# Minibinder edits against 5-formyltetrahydrofolate cyclo-ligase

The target is 5-formyltetrahydrofolate cyclo-ligase from *Erysipelothrix* sp.

Target sequence: MDKLAIRKLMYERRENLKNRDVLDAVILEKAKNISAAHQTIALFYAFNHEVNTVPLISYLLEQGKTVACPVIKAGVMRFMKVESIQDFEMGHFNIMEPVSKIEIDPALFDLIWVPLLAFNNQCYRVGYGKGYYDRFLIQTKGLKVGLAYEVQFIDIAFEDEKDVACDFVVTEVRG

Starting minibinder: NEEEQEEEDEAIDRLDELYLKAMRAFVYGNKRGLRRYARQQRRALRRAMRRGFDVSEQRKDFRKVLSWVKKLQ

Backbone model:
Amino acid sequence: MDKLAIRKLMYERRENLKNRDVLDAVILEKAKNISAAHQTIALFYAFNHEVNTVPLISYLLEQGKTVACPVIKAGVMRFMKVESIQDFEMGHFNIMEPVSKIEIDPALFDLIWVPLLAFNNQCYRVGYGKGYYDRFLIQTKGLKVGLAYEVQFIDIAFEDEKDVACDFVVTEVRG
Amino acid sequence: NEEEQEEEDEAIDRLDELYLKAMRAFVYGNKRGLRRYARQQRRALRRAMRRGFDVSEQRKDFRKVLSWVKKLQ
């Protein structure tokens, strides 16, 4: 099964997922516990059917963490400091992007929450198709943790030489 | 200069956005959507190339889109 087929499967699984609010509560509690030991955190703003990270962004800011969210420009993903959940605008890729111009150096992140469409036993991911996270993750030594629903698991070796594995993945079942 | 760099960046962002829309149209079997995004991508790519912008990655992406158009014919 190739990555395009995996993407189609996972779009359908996420769209049909039931009890998402309950799953989000379990997942986000785990994410809060892991984040507690870290200070400078990269975290995506959820879109579509992703795990709803918006309350996590607010929570980490309230805890005094340095939080940065991605902006994509000219094929490059950068992480911009966020000070409030209200400081976002809609970007080109139908994602909410921080309005901040303050970029956090990738080397400063000690924890990166990584979005995905699918993950396997080796914690490799299928993303949305442009390899933004694979290129970003080689620039940092921080802990790389996938954030997903368990239905996004697939036991297939789909990764290639350019793919970067997460250290582990958090779902409502694992992590 | 900064103005030309911003125009190049916007062109690249538009091309990358169209590629991802085309990919989604392809995986859902949406023939009309795929053809529409491919036409928009071709036009935007020609404009960027006439301006001398570096869109070599986007040219490779467009070749993939054309192969998808053929597969859904």
């Amino acid at each position: 099964m190739d990555k395009l087929a995996i993407r189609k499967l996972m779009y359908e699984r996420r769209e049909n997922l039931k009890n998402r609010d309950v799953l989000d509560a379990v997942i986000l509690e785990k994410a809060k516990n892991i984040s507690a030991a870290h200070q400078t955190i990269a975290l995506f703003y959820a879109f579509n059917h992703e795990v709803n990270t918006v309350p996590l962004i607010s929570y980490l800011l309230e805890q005094g963490k340095t939080v940065a969210c991605p902006v994509i420009k000219a094929g490059v993903m950068r992480f911009m400091k966020v000070e409030s959940i209200q400081d976002f605008e809609m970007g080109h890729f139908n994602i909410m992007e921080p309005v901040s111009k303050i970029e956090i150096d990738p080397a400063l992140f000690d924890l990166i929450w990584v979005p995905l469409l699918a993950f396997n036993n080796q914690c490799y991911r299928v993303g949305y198709g442009k390899g933004y996270y694979d290129r970003f993750l080689i620039q940092t030594k921080g802990l790389k943790v996938g954030l997903a629903y368990e239905v996004q698991f697939i036991d297939i070796a789909f990764e290639d030489e350019k793919d970067v594995a997460c250290d582990f993945v958090v779902t409502e079942v694992r992590g | 200069n900064e103005e030309e760099q911003e125009e190049e960046d916007e062109a690249i962002d538009r091309l990358d956005e169209l590629y991802l829309k085309a990919m989604r149209a392809f995986v859902y079997g949406n023939k009309r959507g795929l053809r529409r995004y491919a036409r928009q991508q071709r036009r935007a790519l020609r404009r960027a190339m006439r301006r001398g912008f570096d869109v070599s990655e986007q040219r490779k992406d467009f070749r993939k889109v054309l192969s998808w158009v053929k597969k859904l014919q």

All structures here, and all gains, losses and ties in binding, are computational estimates rather than measurements.

## Along the binder's first helix

In the E6K + D9P + R24E mutant, predicted binding is far weaker than in the template (the best design so far, here the starting one). No reliable pose emerges, so only the old contacts are known. In helix 1 of the binder, Glu6 has no steady partner, Asp9 rests on target Lys73 and Ala74, and Arg24 forms a salt bridge with target Glu15. Proline may distort the helix, and a glutamate at 24 could repel Glu15, but neither effect is isolated.

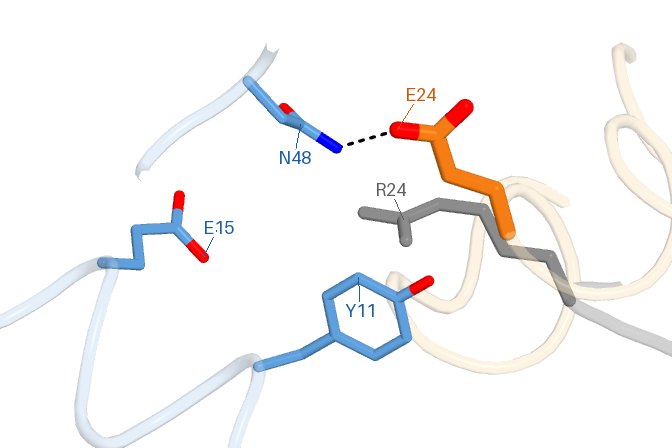
R24E near target Tyr11, Glu15 and Asn48, with the old side chain in gray, the new one in orange and target residues in blue. In every panel, a dashed line is a polar contact in that particular model; the text follows the consensus of the predictions, so the two can differ.

Predicted target engagement is greatly reduced with E6D + D13G + M23L + V27I, which also leaves the pose uncertain. In the template, binder Asp13 pairs with target Lys73, touches His92 and hydrogen-bonds to the backbone of Ala74. Glycine has no side chain for these jobs and tends to loosen helices, making it a plausible cause. The edits at binder Met23 (on target Leu4 and Arg7) and Val27 (on target Lys8 and Tyr11) are conservative but could contribute, while position 6 starts without a partner.

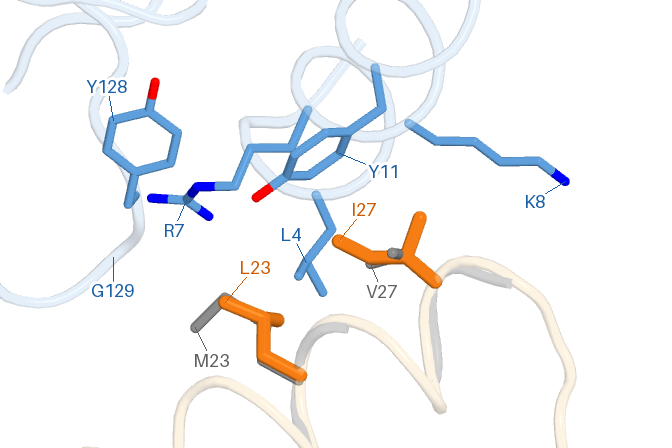
V27I and M23L beside target Leu4, Arg7, Lys8 and Tyr11.

E6D + M23Q + F26L is expected to weaken the complex. Binder Gln23 keeps methionine's contact with target Leu4 but loses Arg7. Leu26 still meets Leu4, as phenylalanine does, and Asp6 stays unengaged. Binder Leu20 also slips off target Gly129, and the salt bridge from Arg24 to Glu15 disappears. A more polar residue at 23 and a smaller one at 26 may cover this nonpolar patch less well.

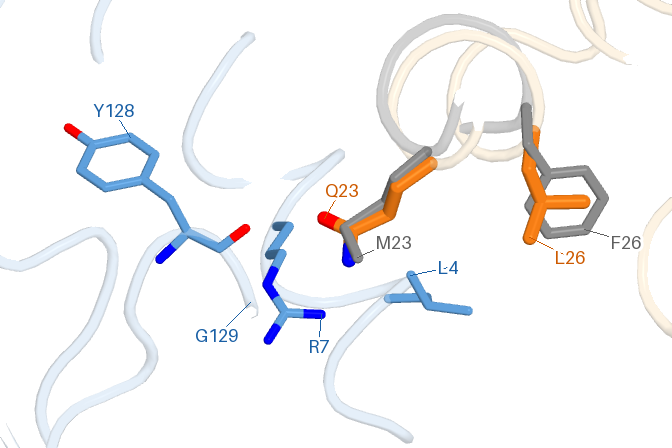
M23Q and F26L near target Leu4, Arg7, Tyr128 and Gly129.

## Contacts with target Tyr11 and His92

The predicted effect of Y28F on binding is favorable. Binder Tyr28, late in helix 1, lies against target Tyr11 and hydrogen-bonds to Glu15. Phenylalanine lacks the hydroxyl for that bond, but keeps Tyr11 and adds contact with target Lys8. Binder Arg24 loses its bridge to Glu15 as well, which suggests that ring packing is worth more here than these polar links. The mutant becomes the template.

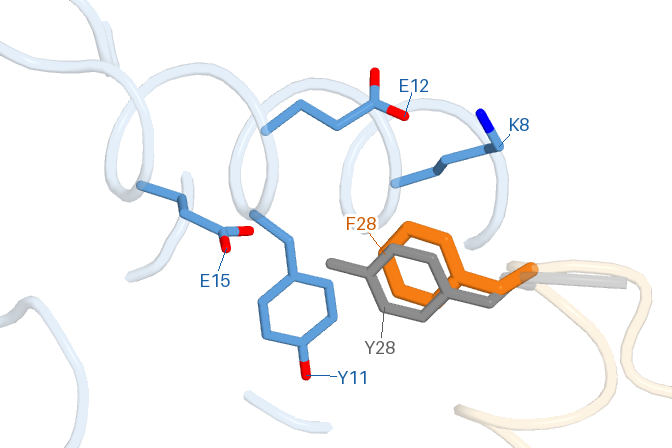
Y28F among target Lys8, Tyr11, Glu12 and Glu15.

In the D13T + R14E + V27L mutant, the modelled association is stronger than in the template. Binder Thr13 gives up the salt bridge to target Lys73, keeps the Ala74 backbone hydrogen bond and His92 contact, and gains Phe93. Its methyl group may suit these rings. Binder Val27 touches target Leu4 and Lys8 in this template, and the longer leucine also reaches Tyr11. Position 14 has no steady partner before or after.

Elsewhere, binder Glu17 gains hydrogen bonds to target His92 and the Phe93 backbone, while binder Met23 loses Arg7 and Phe26 loses Leu4. The credit cannot be divided among the edits, and all three carry forward.

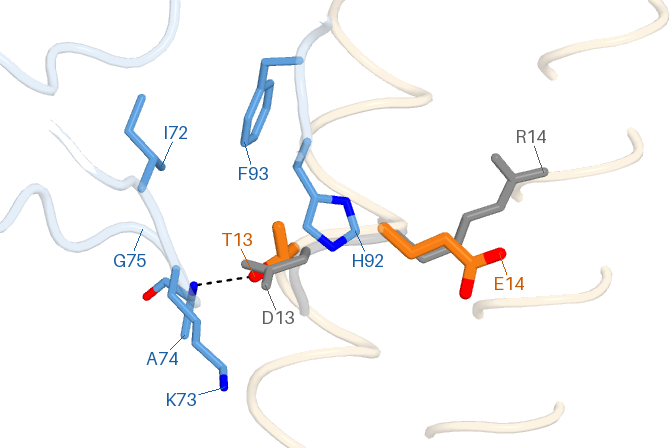
D13T and R14E near target Lys73, Ala74, His92 and Phe93.

## The binder's N-terminus and supporting helices

With N1S, predicted engagement is comparable to the template's. Neither asparagine nor serine at the binder's N-terminus holds on to the target, which fits the tie. The template keeps Asn1.

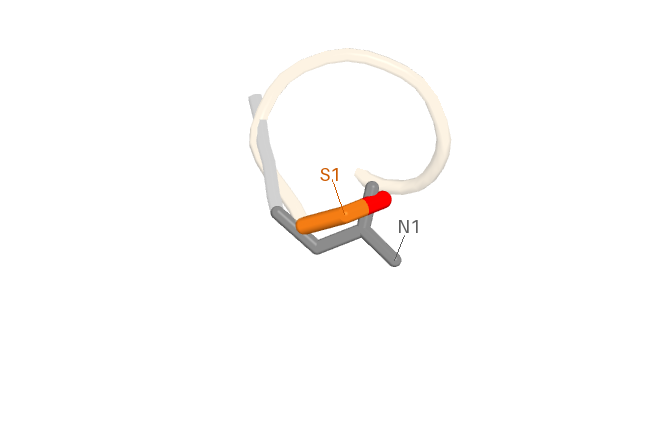
N1S, with no target residue close enough to draw.

A44I + R51K + K60R + V65T is expected to strengthen the complex. Binder positions 44 and 51 lie in helix 2, and 60 and 65 in helix 3. None makes steady contact with the target before or after, so direct contacts do not explain the gain. Other binder residues do find partners: Asp16 hydrogen-bonds to target Tyr132, Met23 regains Arg7, and Glu57 forms a salt bridge with Lys130. The edits may subtly change how the helices sit together. All four enter the template.

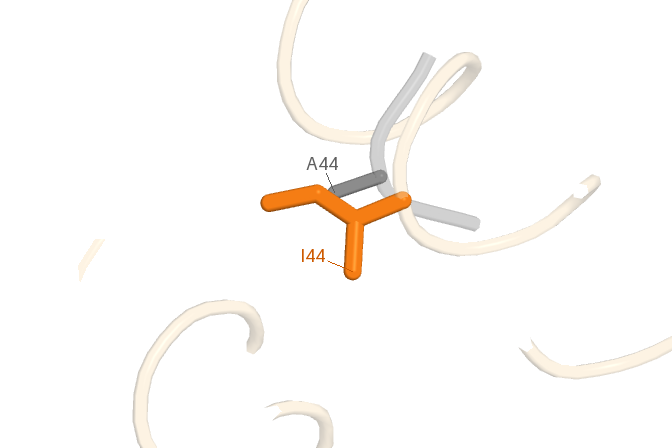
A44I, with no target residue near enough to show.

## The patch around target Phe93 and Lys130

The computed effect of D16E + E17N + E57L on binding is strongly detrimental. Binder Glu16 keeps aspartate's salt bridge to target Lys130 and hydrogen bond to Tyr132, but no longer lies against Phe93. Asn17, shorter than glutamate and uncharged, still touches Phe93 but loses His92 and the hydrogen bond to the Phe93 backbone. Leu57 cannot pair with Lys130 and leaves the interface. The patch appears sensitive to side-chain length and charge, though the losses come together. The template stays.

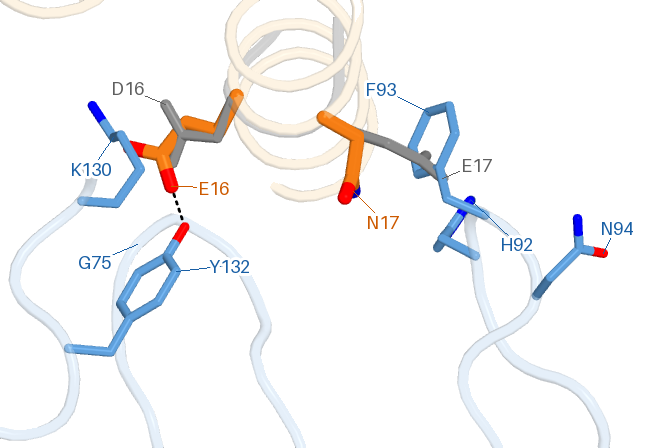
D16E and E17N beside target His92, Phe93, Lys130 and Tyr132.

In the D16N + E17L + R24E + L27T mutant, binding is predicted to be far weaker than in the template, and the binder has no dependable placement. Asn16 removes a charge that pairs with target Lys130, and the Leu17 side chain cannot hydrogen-bond to His92 or Phe93. Binder Arg24, which now rests on target Tyr11, becomes acidic. Thr27 is smaller and more polar than the leucine spanning target Leu4, Lys8 and Tyr11. Any of these could matter.

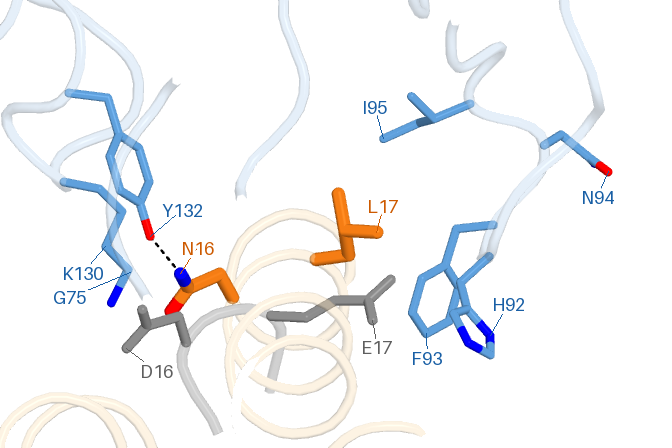
E17L and D16N near target His92, Phe93, Lys130 and Tyr132.

## The edge near target Tyr11 and outlying binder positions

Modelled engagement with R24K + F26Y + R43S stays about level with the template. Binder Lys24 lies on target Tyr11 as arginine does. Phe26 only grazes target Leu4, so little seems lost when Tyr26 makes no steady contact. Position 43, in helix 2, is unengaged in both forms. These edits are not kept.

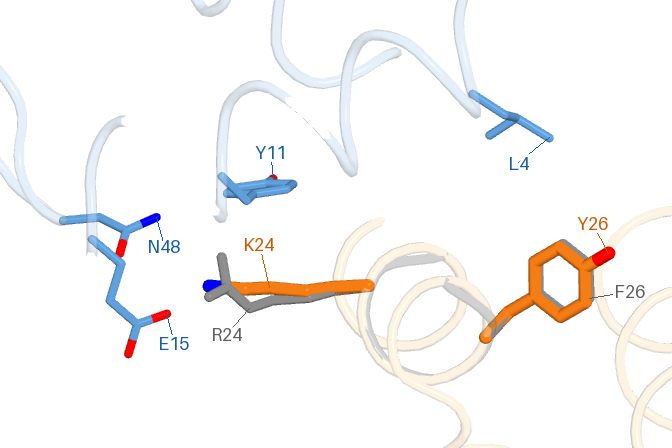
R24K and F26Y near target Leu4, Tyr11, Glu15 and Asn48.

R24K alone is expected to leave the complex essentially unchanged. Lysine and arginine both offer a positive tip on a long stem, and both pack against target Tyr11. Arginine's guanidinium group therefore seems dispensable, though the template retains it.

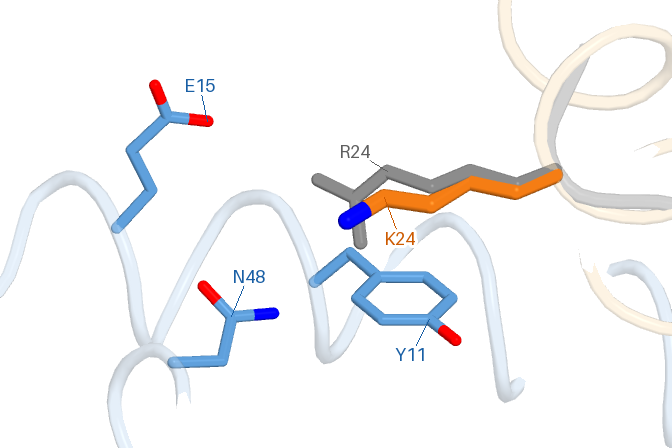
R24K beside target Tyr11, Glu15 and Asn48.

The predicted effect of R43S alone is neutral. Neither side chain engages the target. A hydrogen bond from the backbone of binder Leu27 to target Lys8 disappears, apparently at little cost. Arg43 stays.

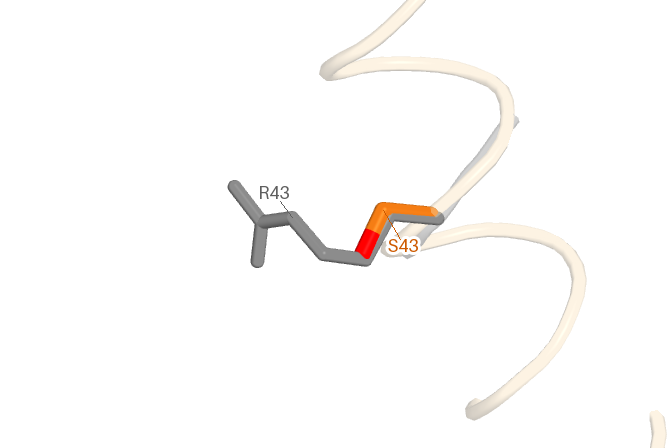
R43S, with no target residue within drawing range.

In the N1S mutant of this newer template, computed binding is about as strong as without the edit. The binder's first residue again has no steady partner, and the edit is not adopted.

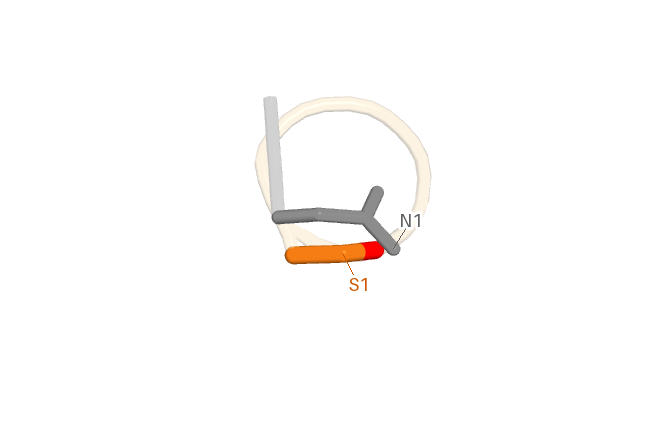
N1S, shown without target residues because none is close.

## Across the binding face of helix 1

Predicted engagement drops sharply with E10K + Y19F + R24E + F28L. Binder Lys10 loses glutamate's hydrogen bond to target His92, while Phe19 preserves tyrosine's contact with Lys130. Glu24 leaves target Tyr11 and hydrogen-bonds to Asn48 instead. Leu28 merely brushes Tyr11, where phenylalanine covers Lys8, Tyr11 and Glu12.

The changes spread along the binder: Asp9 loses target Lys73, Thr13 loses His92 and Phe93, and Glu17 comes close to the like-charged target Glu97, although Lys21 gains Phe93. Weakened grip at both ends may shift the whole helix. The template stays.

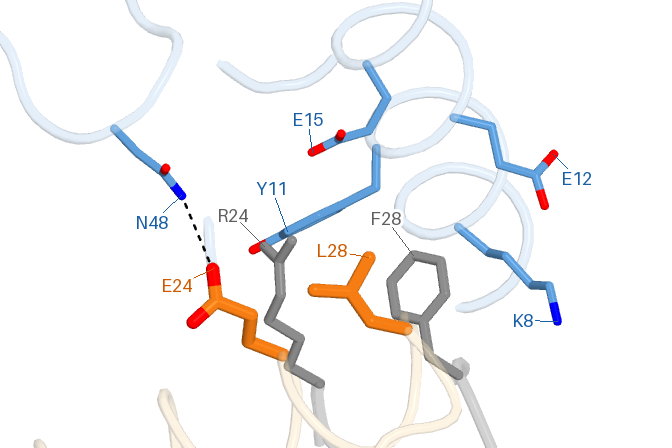
F28L and R24E near target Lys8, Tyr11, Glu12, Glu15 and Asn48.

D9F + L20E + R24L + F26D is expected to weaken the complex greatly, and no trustworthy pose results. Binder Leu20 sits centrally against target Phe93, Gly129 and Lys130, where a partly buried glutamate could be costly. Phe9 adds bulk beside target Lys73 and Ala74, Leu24 removes the positive charge beside Tyr11, and Asp26 puts an acid near nonpolar Leu4. Their separate effects are unknown, and none is kept.

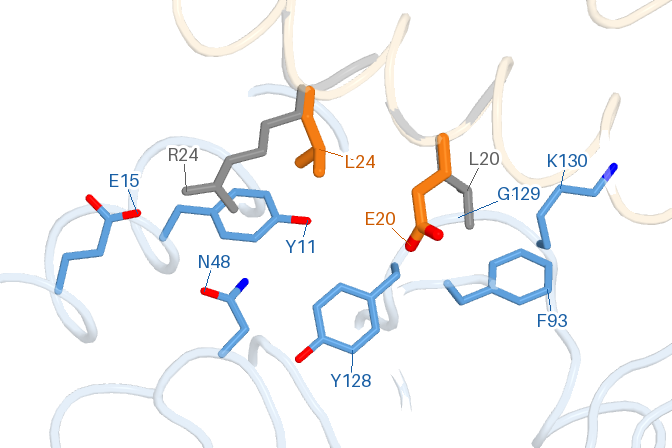
L20E and R24L laid onto the template's pose, near target Tyr11, Phe93, Gly129 and Lys130.

## What the target wants from a binder

The best design carries D13T + R14E + V27L + Y28F + A44I + R51K + K60R + V65T. It has a confidently modelled interface and is predicted to bind far better than the starting design.

Final sequence: NEEEQEEEDEAITELDELYLKAMRAFLFGNKRGLRRYARQQRRILRRAMRKGFDVSEQRRDFRKTLSWVKKLQ

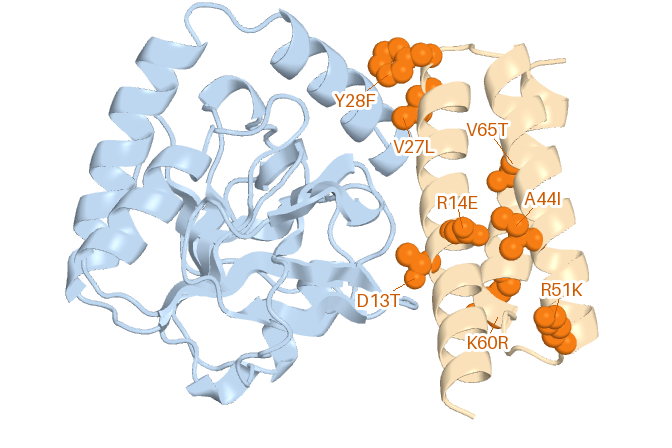
The whole final complex, with the target in pale blue, the binder in pale orange and side chains that differ from the start as orange spheres.

The predictions favor a binder whose first helix spans these patches:

At target Lys73, Ala74, His92 and Phe93, the best design uses Asp9 and Ile12 for packing, and Glu10, Thr13 and Glu17 for hydrogen bonds. A salt bridge from position 13 appears unnecessary.

Around target Lys130, the favored arrangement is acidic side chains at binder 16, 57 and 61, with an aromatic ring at 19 and nonpolar leucine at 20.

Along target Leu4, Arg7, Lys8 and Tyr11, the models favor hydrophobic packing from binder Met23, Leu27 and Phe28, supported by Trp68. Phenylalanine over tyrosine at 28 is the only gain traced to a single edit. Position 24 accepts arginine or lysine, and positions 1 and 43 tolerate serine.

The predictions argue against proline or glycine in helix 1, an acid at 20 or 24, smaller or more polar residues at 27 and 28, and removing the acids that face target His92 and Lys130. These cautions come from combined edits, so each is provisional on its own.